Side-chain swaps in a minibinder against a lactose/cellobiose transporter IIA subunit

A helical surface that mixes hydrophobic and charged side chains poses a chemical problem: a binder must cover the greasy parts without stranding charges away from water or a partner. The target here, subunit IIA of a PTS lactose/cellobiose transporter from Lactobacillales, presented such a surface to a 73-residue, two-helix minibinder. All structures and binding effects below were predicted computationally, and none was measured.

Target sequence: MMKSNTQSNENLDAAMNLIVNGGNARSSAMAAIKAARMGDFETAAAKLAEADTYIKEAHTKETALLTAEASGEPVNITLLMIHGQDHLMNAITIRDLADEFITLYQRQAKQ

Starting binder: SEALRATLERARFLLRMIENEFRYLRRELDRLGRGGDPDDVDDLKRKLVEFFGIEIRIVSNLIRRLERAIRAA

Structure prediction before any mutation:
């Protein structure tokens, strides 16, 4: 007898959501850096804000799992979910580094 | 198996992307250090090297484990 097909699908959805949003955040953060390098600080700010939006969206598919856990239902954590969470954390770090790069480019442009 | 091979392909793509990002960002910090405040650049360079060094090592190890698992299957 299989564990619930619904939780297996929810686990996959949560993991993929982490991976996709983490990847998109990372890509947007890199685009922000590249725009700042070219002196386009309006685009750099917009791309950094896009990265923040993807980071905010990364956990939106975990609500059903969190609700089940709060109700006492066991939630199976998969290796893919763990890797997805690591990917998101790395994207957040890249986003923070991108903010520092933008500051350096801004200072150089004022000199 | 197909799942293992797909995961390996994704991990290899991720490693290539990470290495390209690291190379680009380190080169930019070297350039900025020639024209700016070296203390600010040096601190960011240290953070960059620490972060990417760990990330590259982790993903490289994952790739090696996946390669071994595929050969053993």
């Amino acid at each position: 007898m299989m564990k619930s097909n619904t939780q297996s699908n929810e686990n996959l959805d949560a993991a993929m959501n982490l991976i996709v949003n983490g990847g998109n955040a990372r890509s947007s953060a890199m685009a922000a850096i590249k725009a700042a390098r070219m002196g386009d600080f309006e685009t750099a700010a917009a791309k950094l804000a896009e990265a923040d939006t993807y980071i905010k969206e990364a956990h939106t598919k975990e609500t059903a799992l969190l609700t089940a856990e709060a109700s006492g239902e066991p939630v199976n954590i998969t290796l893919l979910m763990i890797h997805g969470q690591d990917h998101l954390m790395n994207a957040i770090t890249i986003r923070d580094l991108a903010d520092e790069f933008i500051t350096l480019y801004q200072r150089q442009a004022k000199q | 198996s197909e799942a293992l091979r797909a995961t390996l392909e994704r991990a290899r793509f991720l490693l290539r992307m990470i290495e390209n990002e690291f190379r680009y960002l380190r080169r930019e910090l070297d350039r900025l250090g020639r024209g700016g405040d070296p203390d600010d650049v040096d601190d960011l360079k240290r953070k960059l090297v620490e972060f990417f060094g760990i990330e590259i090592r982790i993903v490289s190890n994952l790739i090696r484990r996946l390669e071994r698992a595929i050969r053993a299957a």

Each design was made from, and compared with, the template, meaning the best binder up to that point. Swaps always refer to binder residues.

The first design carried E28K. This helix 1 glutamate had formed a salt bridge with target R37 and a hydrogen bond with target Y105. Predicted affinity fell sharply, and the binder could not be placed reliably. Reversing the charge probably turned attraction to the arginine into repulsion.

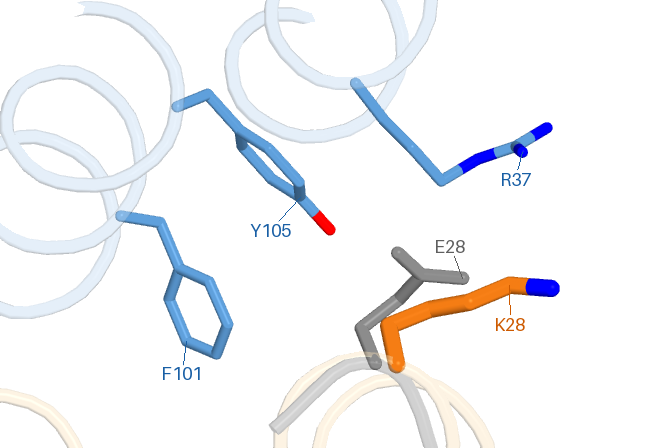
E28K near target R37, F101 and Y105, with the old side chain gray, the new one orange and target residues blue. Here and below, any dashes link polar atoms that lie close in one sampled model; the discussion ignores those that don't recur across predictions.

L62H replaced a helix 2 leucine that had no consistent contact with the target. The design was predicted to bind more tightly and became the template. The histidine made no persistent contact either, leaving the gain unexplained.

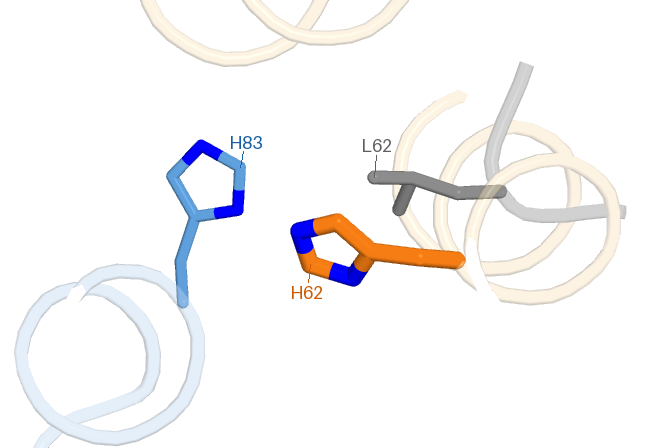
L62H beside target H83.

K47Q removed a helix 2 charge that had paired with target E100. The swap was predicted to be tolerated, with no clear gain, and was not retained. Glutamine hydrogen-bonded to the same glutamate, suggesting that a neutral donor could stand in for the salt bridge.

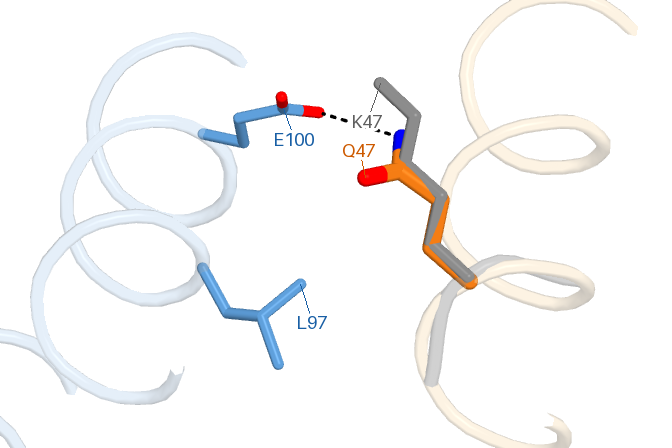
K47Q with target L97 and E100.

E55V altered a helix 2 glutamate that had formed a salt bridge with target R26 and a hydrogen bond with target N90. Predicted affinity rose, and the swap joined the template. Valine packed against target M89 and T93, while binder I58 reached target M89 and binder E21 took up hydrogen bonding to target N90. A compact nonpolar group probably suited the methionine and threonine better than a carboxylate.

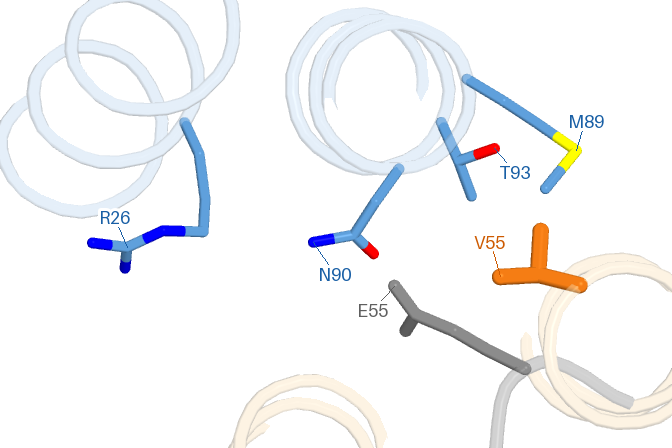
E55V among target R26, M89, N90 and T93.

The next design combined L14Y/V55Q/R65E. L14, in helix 1, had lain against target H83, D86 and H87, and V55 against target M89 and T93; R65 had no regular partner. The combination was predicted to be severely damaging. Tyrosine kept only target H87 and hydrogen-bonded to target R26, glutamine merely grazed target N90, and E65 remained unengaged. Lost packing at positions 14 and 55 was a plausible cause, though the swaps were not separated.

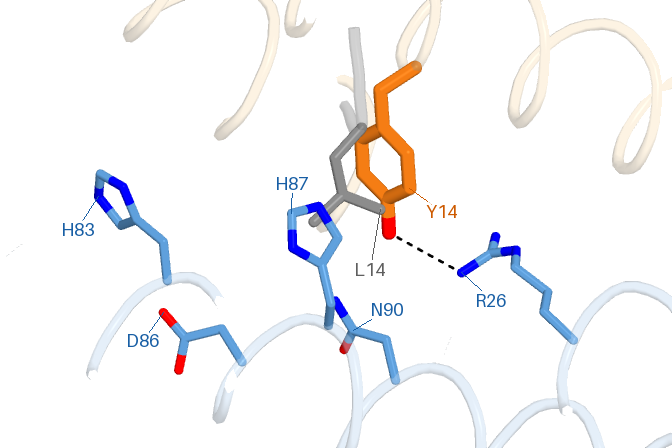
L14Y with target R26, H83, D86, H87 and N90.

In M17Q/I18V/G36H, the methionine had brushed target R26 and H87, the isoleucine had rested on target N90, and the loop glycine had made no lasting contact. By the model, this design was far less likely to bind. Q17 still brushed target R26, V18 kept target N90, and H36 added packing on target R107 and Q108 and hydrogen bonds to the target backbone. The contacts did not explain the loss, although replacing a flexible glycine may have strained the loop.

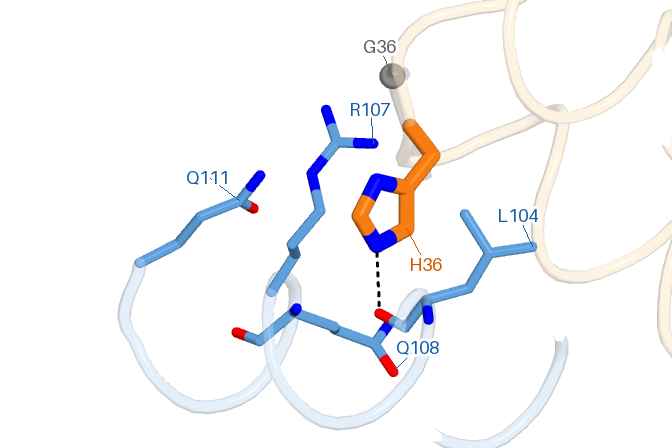
G36H near target L104, R107, Q108 and Q111.

A11N enlarged a helix 1 alanine that had just reached target H83. It was expected to reduce affinity. Asparagine made only glancing contact with target H83 and D86, and binder H62 lost the packing on target I82 that it had by then acquired. The amide may have disturbed the local fit without finding a hydrogen-bond partner.

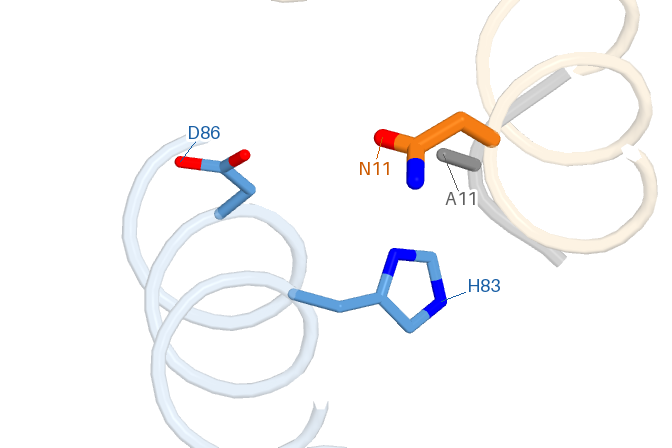
A11N beside target H83 and D86.

E21D/L32I/F52V changed both helices. E21 had paired with target R26 and contacted target N90 and I94; L32 had packed against target L104 and Y105, and F52 against target I94 and L97. The set was predicted to be advantageous and was carried forward. D21 preserved the salt bridge and met target M30, I32 added target Q108, and V52 only skimmed target T93 and L97. Smaller side chains at 21 and 52 may have let the helices settle better, but no single swap could be credited.

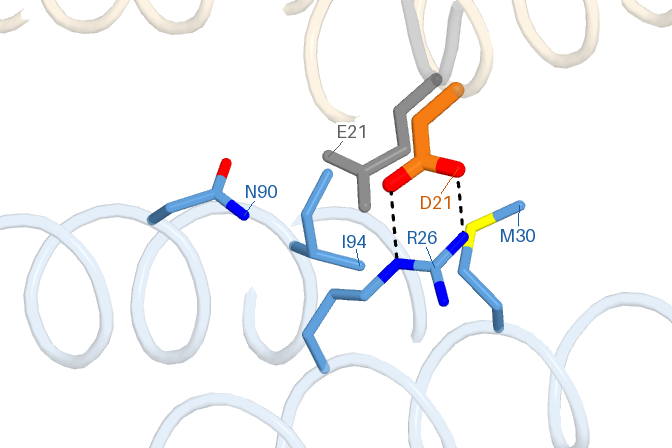
E21D with target R26, M30, N90 and I94.

L29M changed a helix 1 leucine that sat against target F101. The design was predicted to bind more weakly. Methionine kept that contact, so any explanation was tentative, but its unbranched chain may have matched the ring less well.

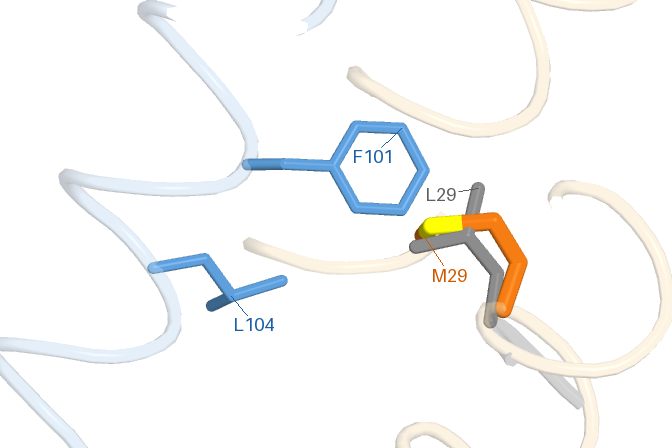
L29M near target F101 and L104.

L48S placed a hydroxyl on helix 2 where leucine had lightly touched target L97. Predicted affinity fell. Serine packed on that residue, but binder R10, I32 and K47 lost packing on target M16, Q108 and E100, respectively. These scattered losses suggested that the leucine had helped support the binder's shape.

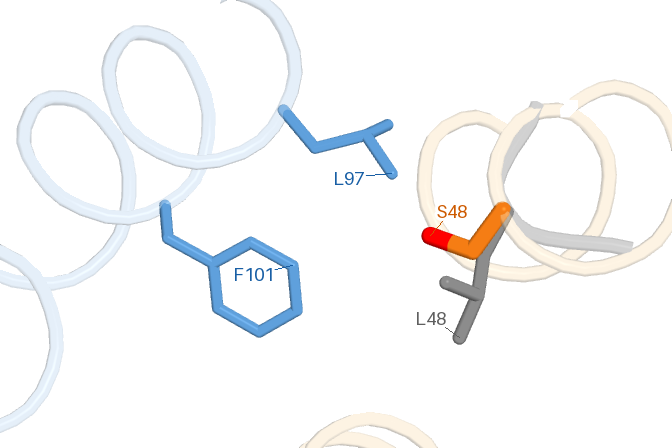
L48S with target L97 and F101.

L29F again replaced the leucine facing target F101. The swap was predicted to be damaging. The two rings made contact and binder I32 also reached target F101, but binder E28 lost its packing on target R37. Together with the methionine result, this suggested that leucine's shape mattered beyond its hydrophobicity.

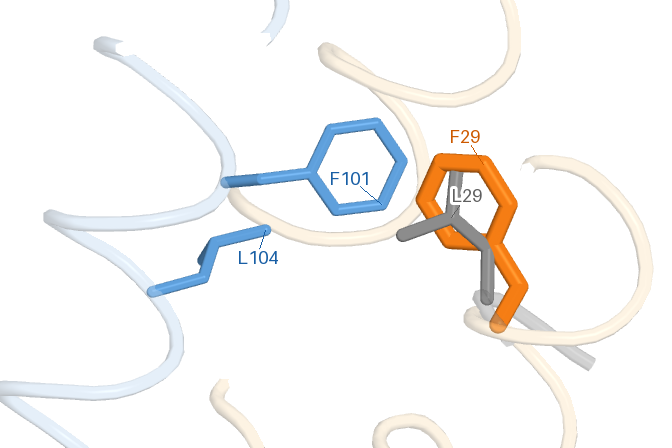
L29F near target F101 and L104.

T7V/M17P/K47R replaced residues that had contacted target L80, R26 and E100, respectively. Predicted affinity dropped steeply, and no dependable binding arrangement emerged. Proline, which lacks a backbone amide hydrogen, may have broken helix 1, although its effect was not isolated.

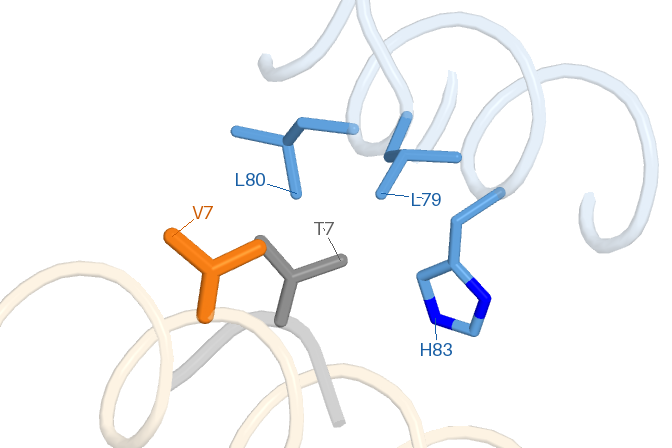
T7V with target L79, L80 and H83.

In L14K/L44I/V55F, L14 had covered target H83, D86 and H87, L44 had met target E100 and F101, and V55 had rested on target M89, N90 and T93. The design was expected to reduce affinity greatly. I44 kept both partners, but K14 lay on target G23, near the like charge of target R26, and F55 shifted to target D86, H87 and N90. Repulsion and added bulk may together have displaced the binder.

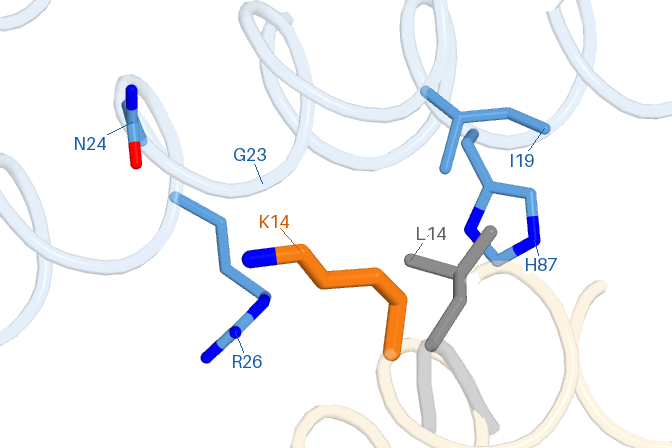
L14K with target I19, G23, N24, R26 and H87, the old binder overlaid on the new pose.

V59L lengthened a helix 2 side chain that packed against target D86. Binding was predicted to be much weaker. Leucine kept that contact, but binder V55 lost target N90 and binder R10 lost target M16. The extra carbon perhaps wedged a closely fitted region apart.

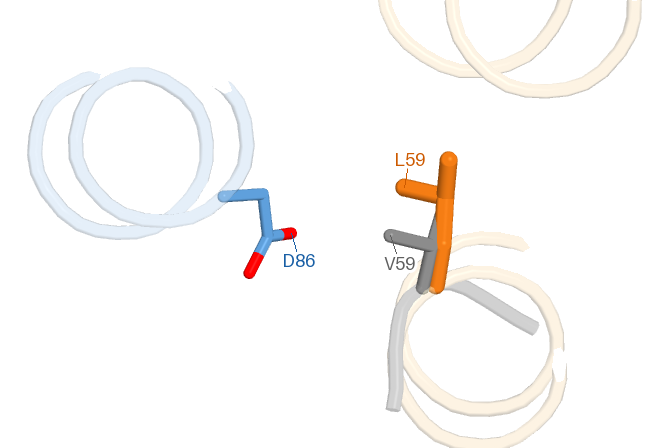
V59L against target D86.

R10D reversed the charge of a helix 1 arginine lying on target M16 and H83. Predicted affinity was essentially unchanged, and the template kept arginine. Aspartate left target M16 but hydrogen-bonded to target H83 and H87, plausibly trading one useful interaction for another.

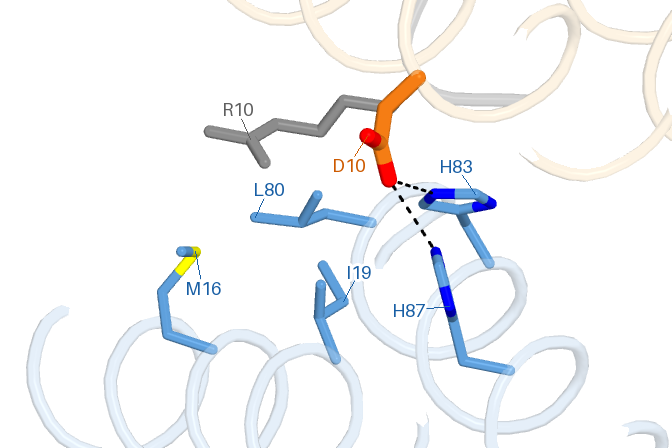
R10D among target M16, I19, L80, H83 and H87.

I58R introduced a charge on helix 2 where isoleucine had touched target M89. It was predicted to be tolerated without benefit and was not adopted. Arginine kept that contact and formed a salt bridge with target D86, but binder H62 lost its hydrogen bond to this aspartate and binder V55 lost target M89. Gains and losses apparently cancelled.

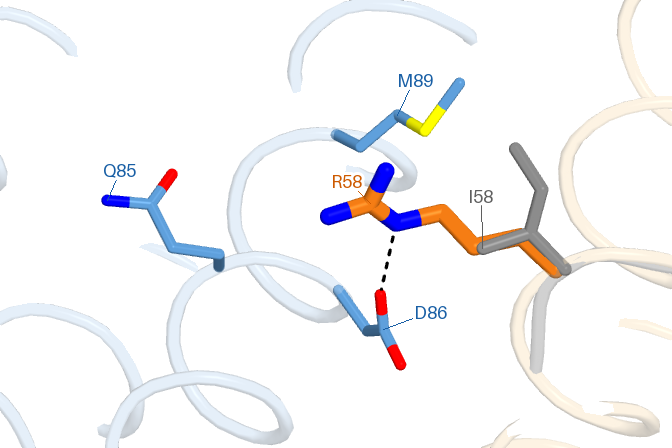
I58R with target Q85, D86 and M89.

The best design overall carried E21D/L32I/F52V/E55V/L62H. It had a confidently modelled interface and was predicted to bind far more tightly than the starting binder.

Final binder: SEALRATLERARFLLRMIENDFRYLRRELDRIGRGGDPDDVDDLKRKLVEFVGIVIRIVSNHIRRLERAIRAA

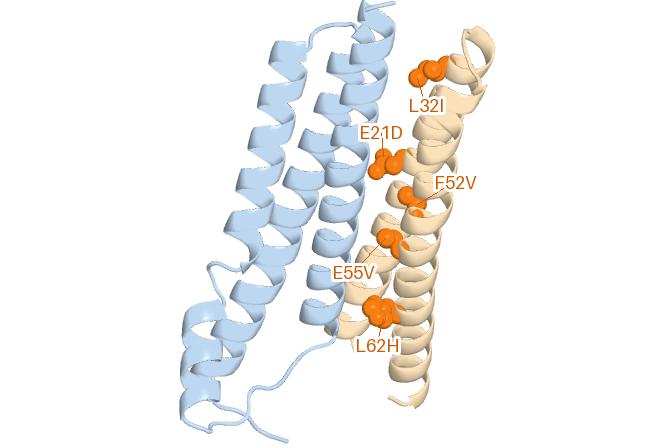
The final complex, with the target pale blue, the binder pale orange and side chains that differ from the start as orange spheres.

Overall, the predictions favored closely fitted nonpolar side chains alongside specific polar partners. On helix 1, the preferred binder had acids at 21 and 28 facing target R26 and R37, leucine at 14 across target H83, D86 and H87, leucines at 25 and 29 against target F101, and isoleucine at 32 on target L104 and Y105. Support for positions 14, 21 and 32 came from combined swaps, and position 25 was never varied. On helix 2, the model favored valine at 55 against target M89 and T93, valine at 59 against target D86, and histidine at 62, which ultimately hydrogen-bonded to that aspartate. Lysine or glutamine served at 47 opposite target E100, and positions 10 and 58 accepted changes of charge.

The predictions argued against a positive charge at 28, extra bulk at 59, methionine or phenylalanine at 29, asparagine at 11, serine at 48 and, less directly, proline within helix 1. New contacts alone did not ensure higher predicted affinity, and preserving the fit of neighboring residues appeared to matter as much.